Interviewer: The target is YbcV, an uncharacterized Escherichia coli protein: MAQVAIFKEIFDQVRKDLNCELFYSELKRHNVSHYIYYLATDNIHIVLENDNTVLIKGLKKVVNVKFSRNTHLIETSYDRLKSREITFQQYRENLAKAGVFRWITNIHEHKRYYYTFDNSLLFTESIQNTTQIFPR

The starting binder is a nanobody: EVQLVESGGGVVQPGGSLRLSCAASGFINSYYRMYWYRQAAGIERELIARIVMFGFARYVDSVKGRFTISRDNSENTMYLQMNSLRAEDTGLYYCAARVFDPFTGEDSTYWGQGTLVTVSS

Folding the sequences together gives this model.
């Protein structure tokens, strides 16, 4: 309960300030190893360095994840989100259409891995402090 | 149904090597973490290595540099390569998995049967 509230506040603060550098530093300070974002449900599954977990239930409408492997759509949508041509909701919808079921962000490695429902790796990105791609 | 089956245990001399395998089934569509534990006679089961779905591994100090955990994505099999074995490495080695259900939020732990490693001169 207390941990859920802490992590909800960290995610809410980055949504408000868009300060990704502070966001990742706060996750590190709270011993987060990585987190999993589920495109269909907007749920966030946080995994700590001690392997304990925290689940943050999503608030957004459920979207359907297609059985697809459209890496071009992922790459195009990634670029358009970075350039602010589309919203995060449009990005989420495009990723689901492209076949992304979950992404995993490794806090220490600064990498994000995009997986299909059946755990096939579709796309990997290297995260820099300036990226604004996070569940929002 | 989740199933974990260990193999590769045996008798080896000090300084020798063994490779343990853990064949896994029943969680292909889930986020998971996999683990090796060991239990020597008269003591509690201890965690020795962990590997996560994207390949990042962690070890306890007593095995660092000697043991290597790895995973074969195509076979859904985890391995433990054990080098420079010592008498104190003798014990029953268990594979374990923690499997997350993204719909219920349950994070369940599953255990294999164990495979015996004996290091004796």
């Amino acid at each position: 309960m207390a941990q859920v509230a802490i992590f909800k506040e960290i995610f809410d603060q980055v949504r408000k300030d868009l300060n990704c550098e502070l966001f990742y530093s706060e996750l590190k300070r709270h011993n987060v190893s990585h987190y999993i974002y589920y495109l269909a449900t907007d749920n966030i599954h946080i995994v700590l360095e001690n392997d304990n977990t925290v689940l943050i239930k999503g608030l957004k409408k459920v979207v359907n994840v297609k059985f697809s492997r459209n890496t071009h759509l992922i790459e195009t949508s990634y670029d358009r989100l970075k350039s602010r041509e589309i919203t995060f909701q449009q990005y989420r919808e495009n990723l689901a259409k492209a076949g992304v079921f979950r992404w995993i962000t490794n806090i220490h490695e600064h990498k994000r891995y995009y997986y299909t429902f059946d755990n096939s790796l579709l796309f990997t990105e290297s995260i820099q402090n300036t990226t604004q791609i996070f569940p929002r | 149904e989740v199933q974990l089956v260990e193999s590769g245990g045996g008798v080896v001399q000090p300084g020798g090597s063994l490779r343990l395998s853990c064949a896994a089934s029943g969680f292909i569509n889930s986020y998971y973490r996999m683990y090796w534990y060991r239990q020597a006679a008269g003591i509690e089961r201890e965690l020795i290595a962990r590997i996560v779905m994207f390949g990042f591994a962690r070890y306890v100090d007593s095995v660092k540099g000697r043991f290597t955990i790895s995973r074969d994505n195509s076979e859904n099999t985890m391995y433990l390569q054990m080098n420079s074995l010592r008498a104190e490495d003798t014990g029953l080695y268990y594979c374990a998995a923690r499997v997350f259900d993204p719909f219920t939020g349950e994070d369940s732990t599953y255990w294999g049967q164990g495979t015996l490693v004996t290091v004796s001169s």

Where do they meet?

Designer: Mostly along the target's strands. Numbered sequentially, without an antibody scheme, binder Y31 in CDR1, F54 in CDR2 and F100 in CDR3 cover a surface including target H34, I36, Y38 and I104. Binder R50 and R58 pair with target D51 and E49. All structures and outcomes here are computed rather than measured, each effect coming from a comparison of predicted interfaces.

Interviewer: Binder F100 rests against target Y38 and H45. Does F100Y make the binder less effective?

Designer: No, it is predicted to be about equally effective, so F100 stays. Tyrosine keeps the same partners, suggesting that its hydroxyl adds little.

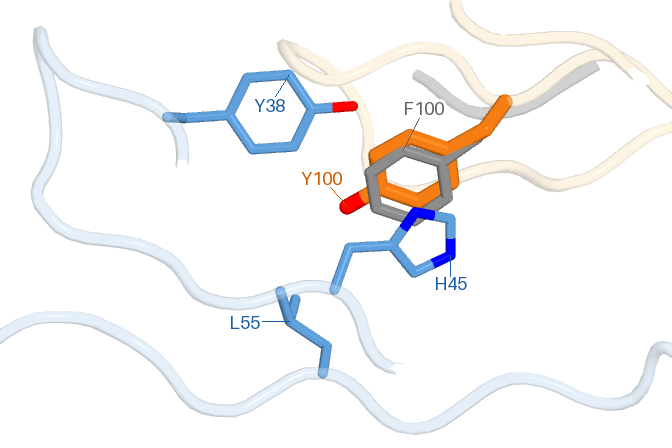
F100Y beside target Y38, H45 and L55, with the old side chain gray, the new one orange and target residues blue. The close-ups each come from a single predicted structure, whose polar contacts are dashed; the text follows the consensus of the predictions, so the two can differ.

Interviewer: Binder F54 lies against target H34, I104, N106 and Y113. Briefly, what does F54D do to binding?

Designer: It impairs predicted binding. Aspartate keeps Y113 and hydrogen-bonds to N106, but loses H34 and I104 and sits near target E109. Lost packing and charge repulsion probably both contribute.

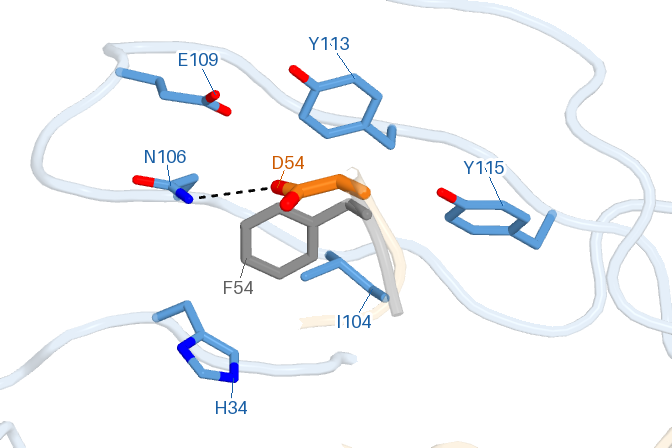
F54D among target H34, I104, N106, E109 and Y113.

Interviewer: Binder Y31 hydrogen-bonds to target H34 and also touches I36, H45, V47 and I104. Does Y31D improve on the working design?

Designer: No, modelled binding declines. Aspartate retains the hydrogen bond, I36 and I104, but no longer reaches H45 or V47. The ring's broader coverage seems useful in this setting.

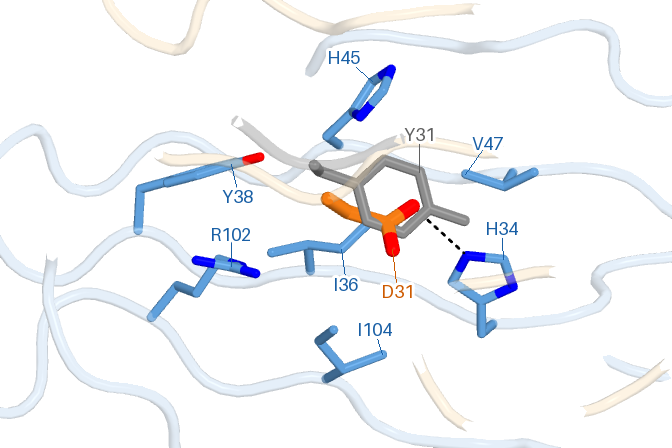
Y31D with target H34, I36, H45, V47 and I104.

Interviewer: Binder V52 grazes target H34, binder M53 contacts target Y115 and N119, and binder D107 skims target T53. True or false: the V52Y/M53V/D107E mutant and the working design bind about equally?

Designer: False; the mutant is predicted to bind better and becomes the working design. Y52 settles against H34, V53 keeps methionine's partners, and E107 remains peripheral. Binder R33 also gains a salt bridge to target D51. The larger ring may fill a gap, but no mutation can take sole credit.

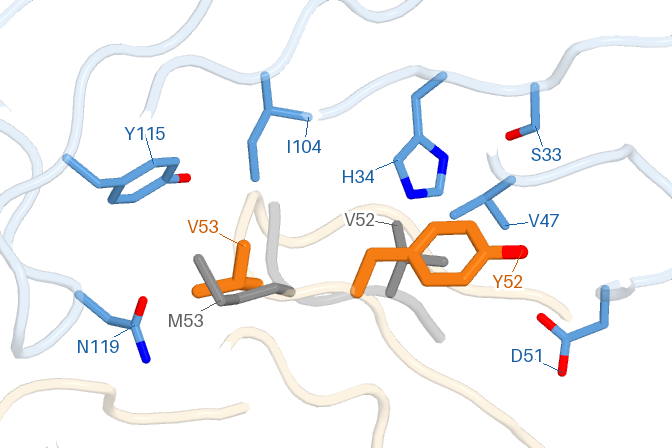
V52Y/M53V near target H34, Y115 and N119.

Interviewer: Binder R58, in CDR2, forms a salt bridge with target E49. Does R58K weaken binding?

Designer: No, expected binding is about the same, and R58 stays. Lysine preserves the bridge, so either positive side chain appears to serve.

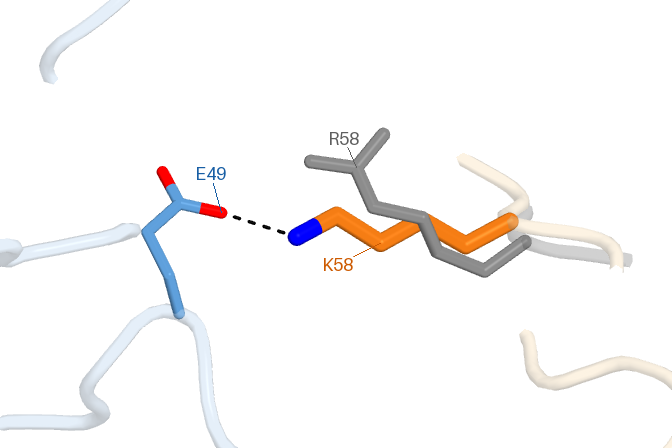
R58K beside target E49.

Interviewer: Neighbouring binder A57 has no lasting target contact. In short, A57T and binding?

Designer: No predicted effect, so the working design is unchanged. Threonine doesn't engage the target either, which probably explains the tolerance.

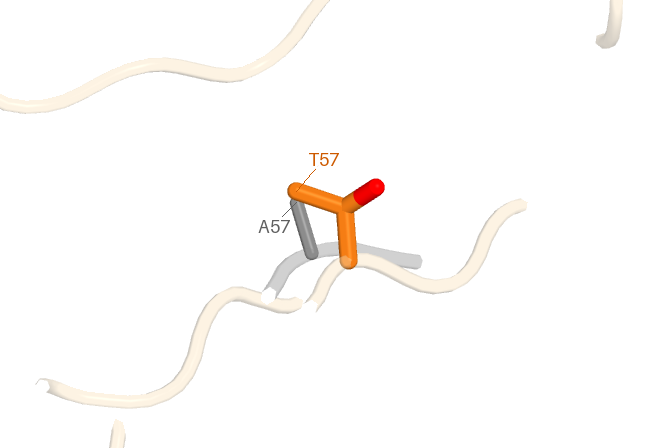
A57T, with no target residue near enough to draw.

Interviewer: Binder Y31 now contacts target H34, I36, H45 and I104, binder R58 pairs with target E49, and binder T109 has no stable partner. Does Y31D/R58K/T109D bind better than the working design?

Designer: No, computed binding is on a par, and the mutant is set aside. D31 only brushes the target, K58 keeps the salt bridge, and D109 remains unengaged. A new hydrogen bond from binder Y52 to target D51 may help offset the missing ring.

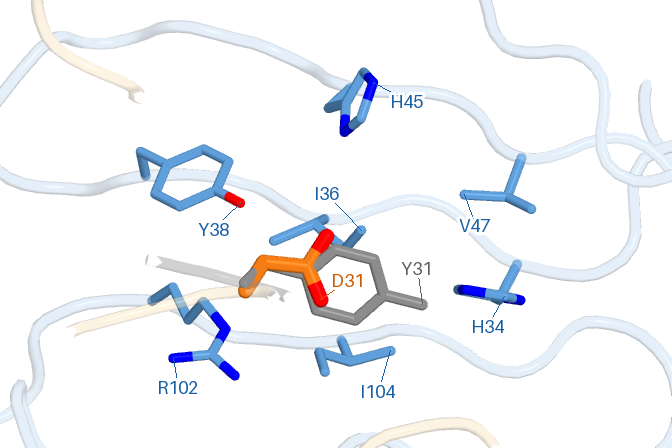
Y31D amid target I36, Y38, H45 and R102.

Interviewer: Take Y31D alone, replacing that same ring and its hydrogen bond to target H34. True or false: it binds about as well as the working design?

Designer: True in the predictions, though Y31 stays. Aspartate touches target I36 and forms a salt bridge with target R102, while binder Y52 gains target V47 and D51. These contacts may explain why a mutation that hurt the starting design is tolerated here.

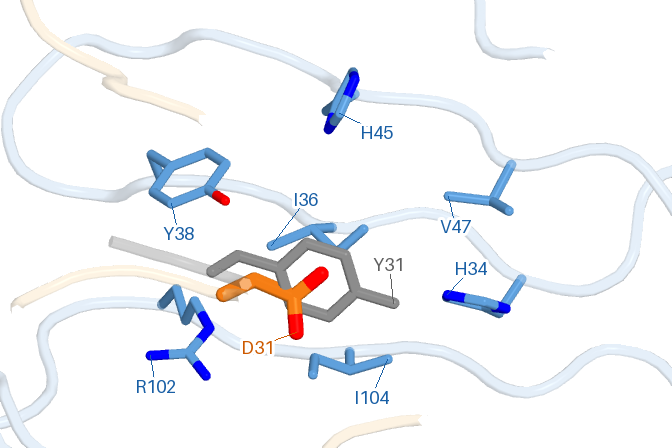
Y31D alongside target H34, I36, V47 and R102.

Interviewer: Binder I28 touches target F117, binder Y52 meets target H34, and binder V53 meets target Y115 and N119. Does I28F/Y52N/V53M make the binder less effective?

Designer: Yes, it is predicted to be less effective. F28 makes a backbone hydrogen bond to N119, M53 touches N119, and N52 hardly reaches H34. Binder F54 also loses target H34 and N106. Removing the Y52 ring may loosen this patch, though the mutations aren't separated here.

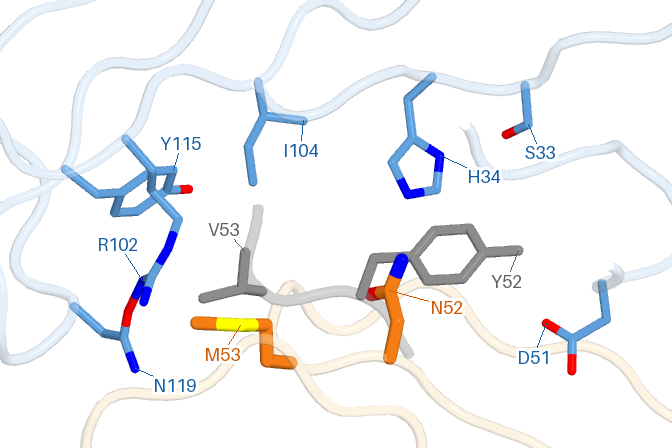
Y52N/V53M near target H34, I104, Y115 and N119.

Interviewer: And V53M alone, replacing the valine against target Y115 and N119: its effect on binding?

Designer: It improves predicted binding and is carried forward. Methionine has the same partners, so the local contacts don't explain the gain, though its longer, flexible chain may fit them better. Elsewhere, binder F56 picks up target E109. This suggests that the preceding mutant suffers from its other mutations.

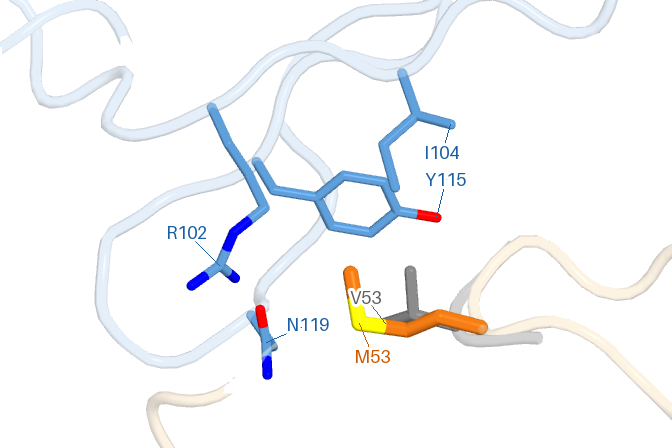
V53M with target R102, I104, Y115 and N119.

Interviewer: Binder S30, in CDR1, hydrogen-bonds through its backbone to target N119. Compared with the working design, does S30D improve binding?

Designer: No, modelled binding declines. The backbone bond survives, so the cause is unclear. Farther away, binder R33 loses target V47 and binder F100 loses target L55, but other contacts appear.

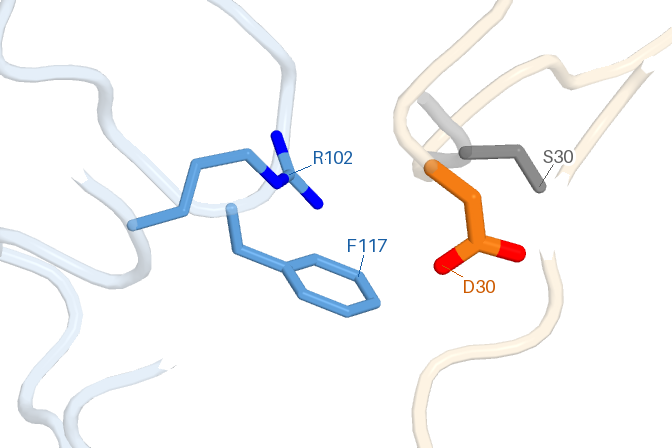
S30D beside target R102 and F117.

Interviewer: Binder I28 now touches target D118 and bonds through its backbone to N119, while binder M53 lies against target Y115 and N119. True or false: I28T/M53G leaves binding about equal?

Designer: False; the mutant is expected to bind worse. T28 only skims target F117 and N119, and G53 scarcely reaches Y115. Both mutations remove hydrophobic bulk, so either could be responsible.

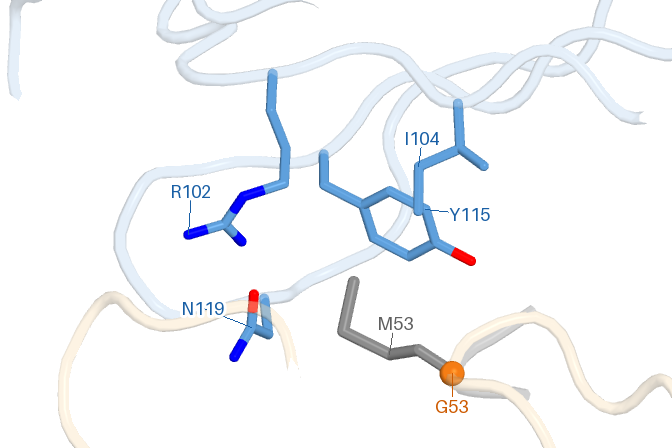
M53G near target I104, Y115 and N119.

Interviewer: Binder Y31 contacts target H34, I36, H45 and I104, and binder M53 still meets target Y115 and N119. Does Y31D/M53I weaken binding?

Designer: Yes, predicted binding is weaker. I53 keeps methionine's partners, while D31 retains only I36 and adds a backbone hydrogen bond to target Y38. Binder N29 and S30 lose their backbone bonds to target R102 and N119. A shifted CDR1, a poorer fit of branched isoleucine, or both could account for it.

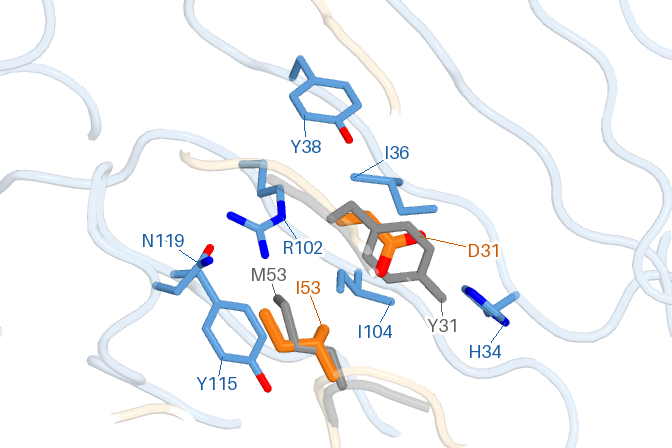
Y31D/M53I among target I36, Y38, R102, Y115 and N119.

Interviewer: Back to binder F54, against target H34, I104, N106 and Y113. Briefly, F54S and binding?

Designer: It impairs computed binding. Serine keeps only Y113. Since neutral serine and charged aspartate both do worse, losing the large hydrophobic ring is the likely shared cause.

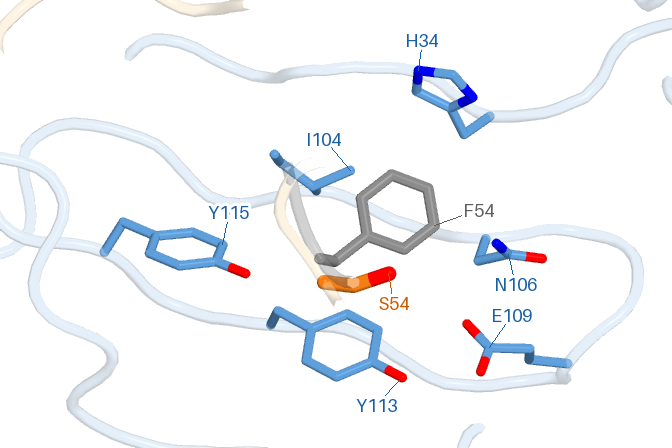
F54S with target H34, I104, N106 and Y113.

Interviewer: Binder A57 still lacks a stable partner, and binder G105, in CDR3, just grazes target L55. Does A57T/G105L improve on the working design?

Designer: Yes, predicted binding improves, and both mutations are kept. L105 packs against L55, taking over from binder F100, while T57 makes no lasting contact. Since A57T alone is neutral in an earlier design, the hydrophobic pairing of leucines is the likelier source.

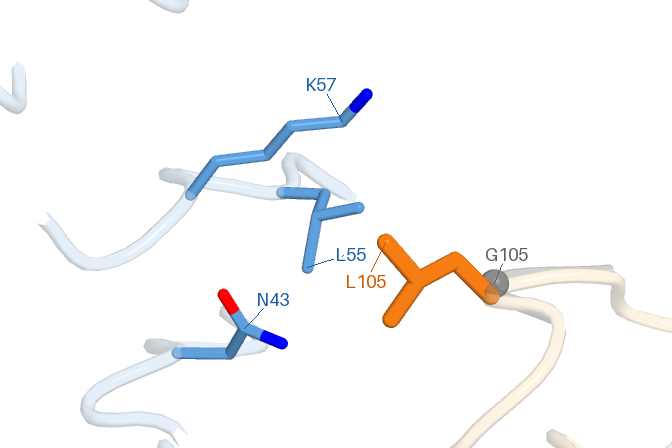
G105L beside target N43, L55 and K57.

Interviewer: Binder N29 touches target F117 and makes a backbone hydrogen bond to target R102. True or false: N29Y and the working design bind about equally?

Designer: True, as modelled, so N29 stays. Tyrosine preserves both interactions, plausibly because a backbone bond needs no particular side chain.

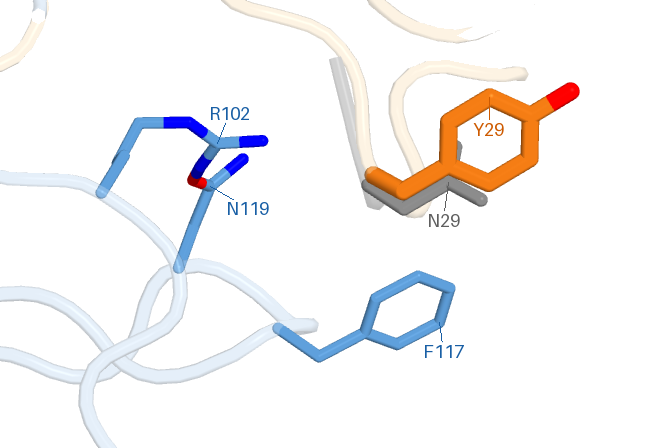
N29Y near target R102, F117 and N119.

Interviewer: Which design comes out best overall?

Designer: The one carrying V52Y/A57T/G105L/D107E, predicted to bind far better than the start, with a confidently modelled interface: EVQLVESGGGVVQPGGSLRLSCAASGFINSYYRMYWYRQAAGIERELIARIYMFGFTRYVDSVKGRFTISRDNSENTMYLQMNSLRAEDTGLYYCAARVFDPFTLEESTYWGQGTLVTVSS

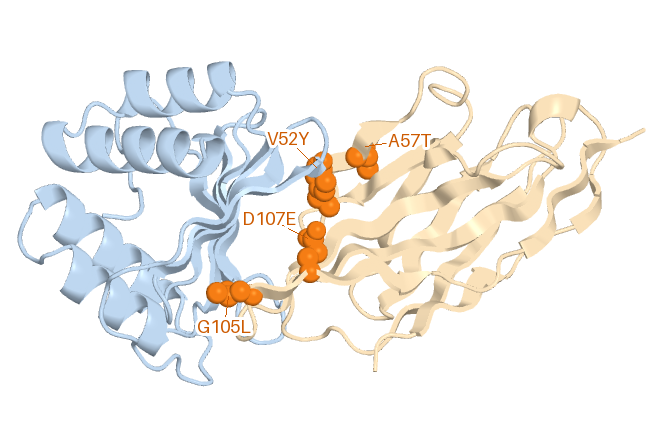
The final complex, with the target pale blue, the binder pale orange and side chains that differ from the start as orange spheres.

Interviewer: What does this target want from a binder?

Designer: The predictions favor aromatic and hydrophobic coverage of its strands. On the binder, that means F54 against target H34, I104 and Y113, methionine over valine at 53, and phenylalanine or tyrosine at 100. Binder Y52 against target H34 and binder L105 against target L55 probably help. Tyrosine is the safer choice at binder 31, where aspartate is tolerated only in some settings.

Around that core, the favored design meets target D51 and E49 with positive binder residues R33, R50, R98 and R58, with lysine also serving at 58. Its CDR1 backbone hydrogen-bonds to target R102 and N119. The predictions argue against small polar residues at binder 54, aspartate at 30, and trimming 28 and 53 together.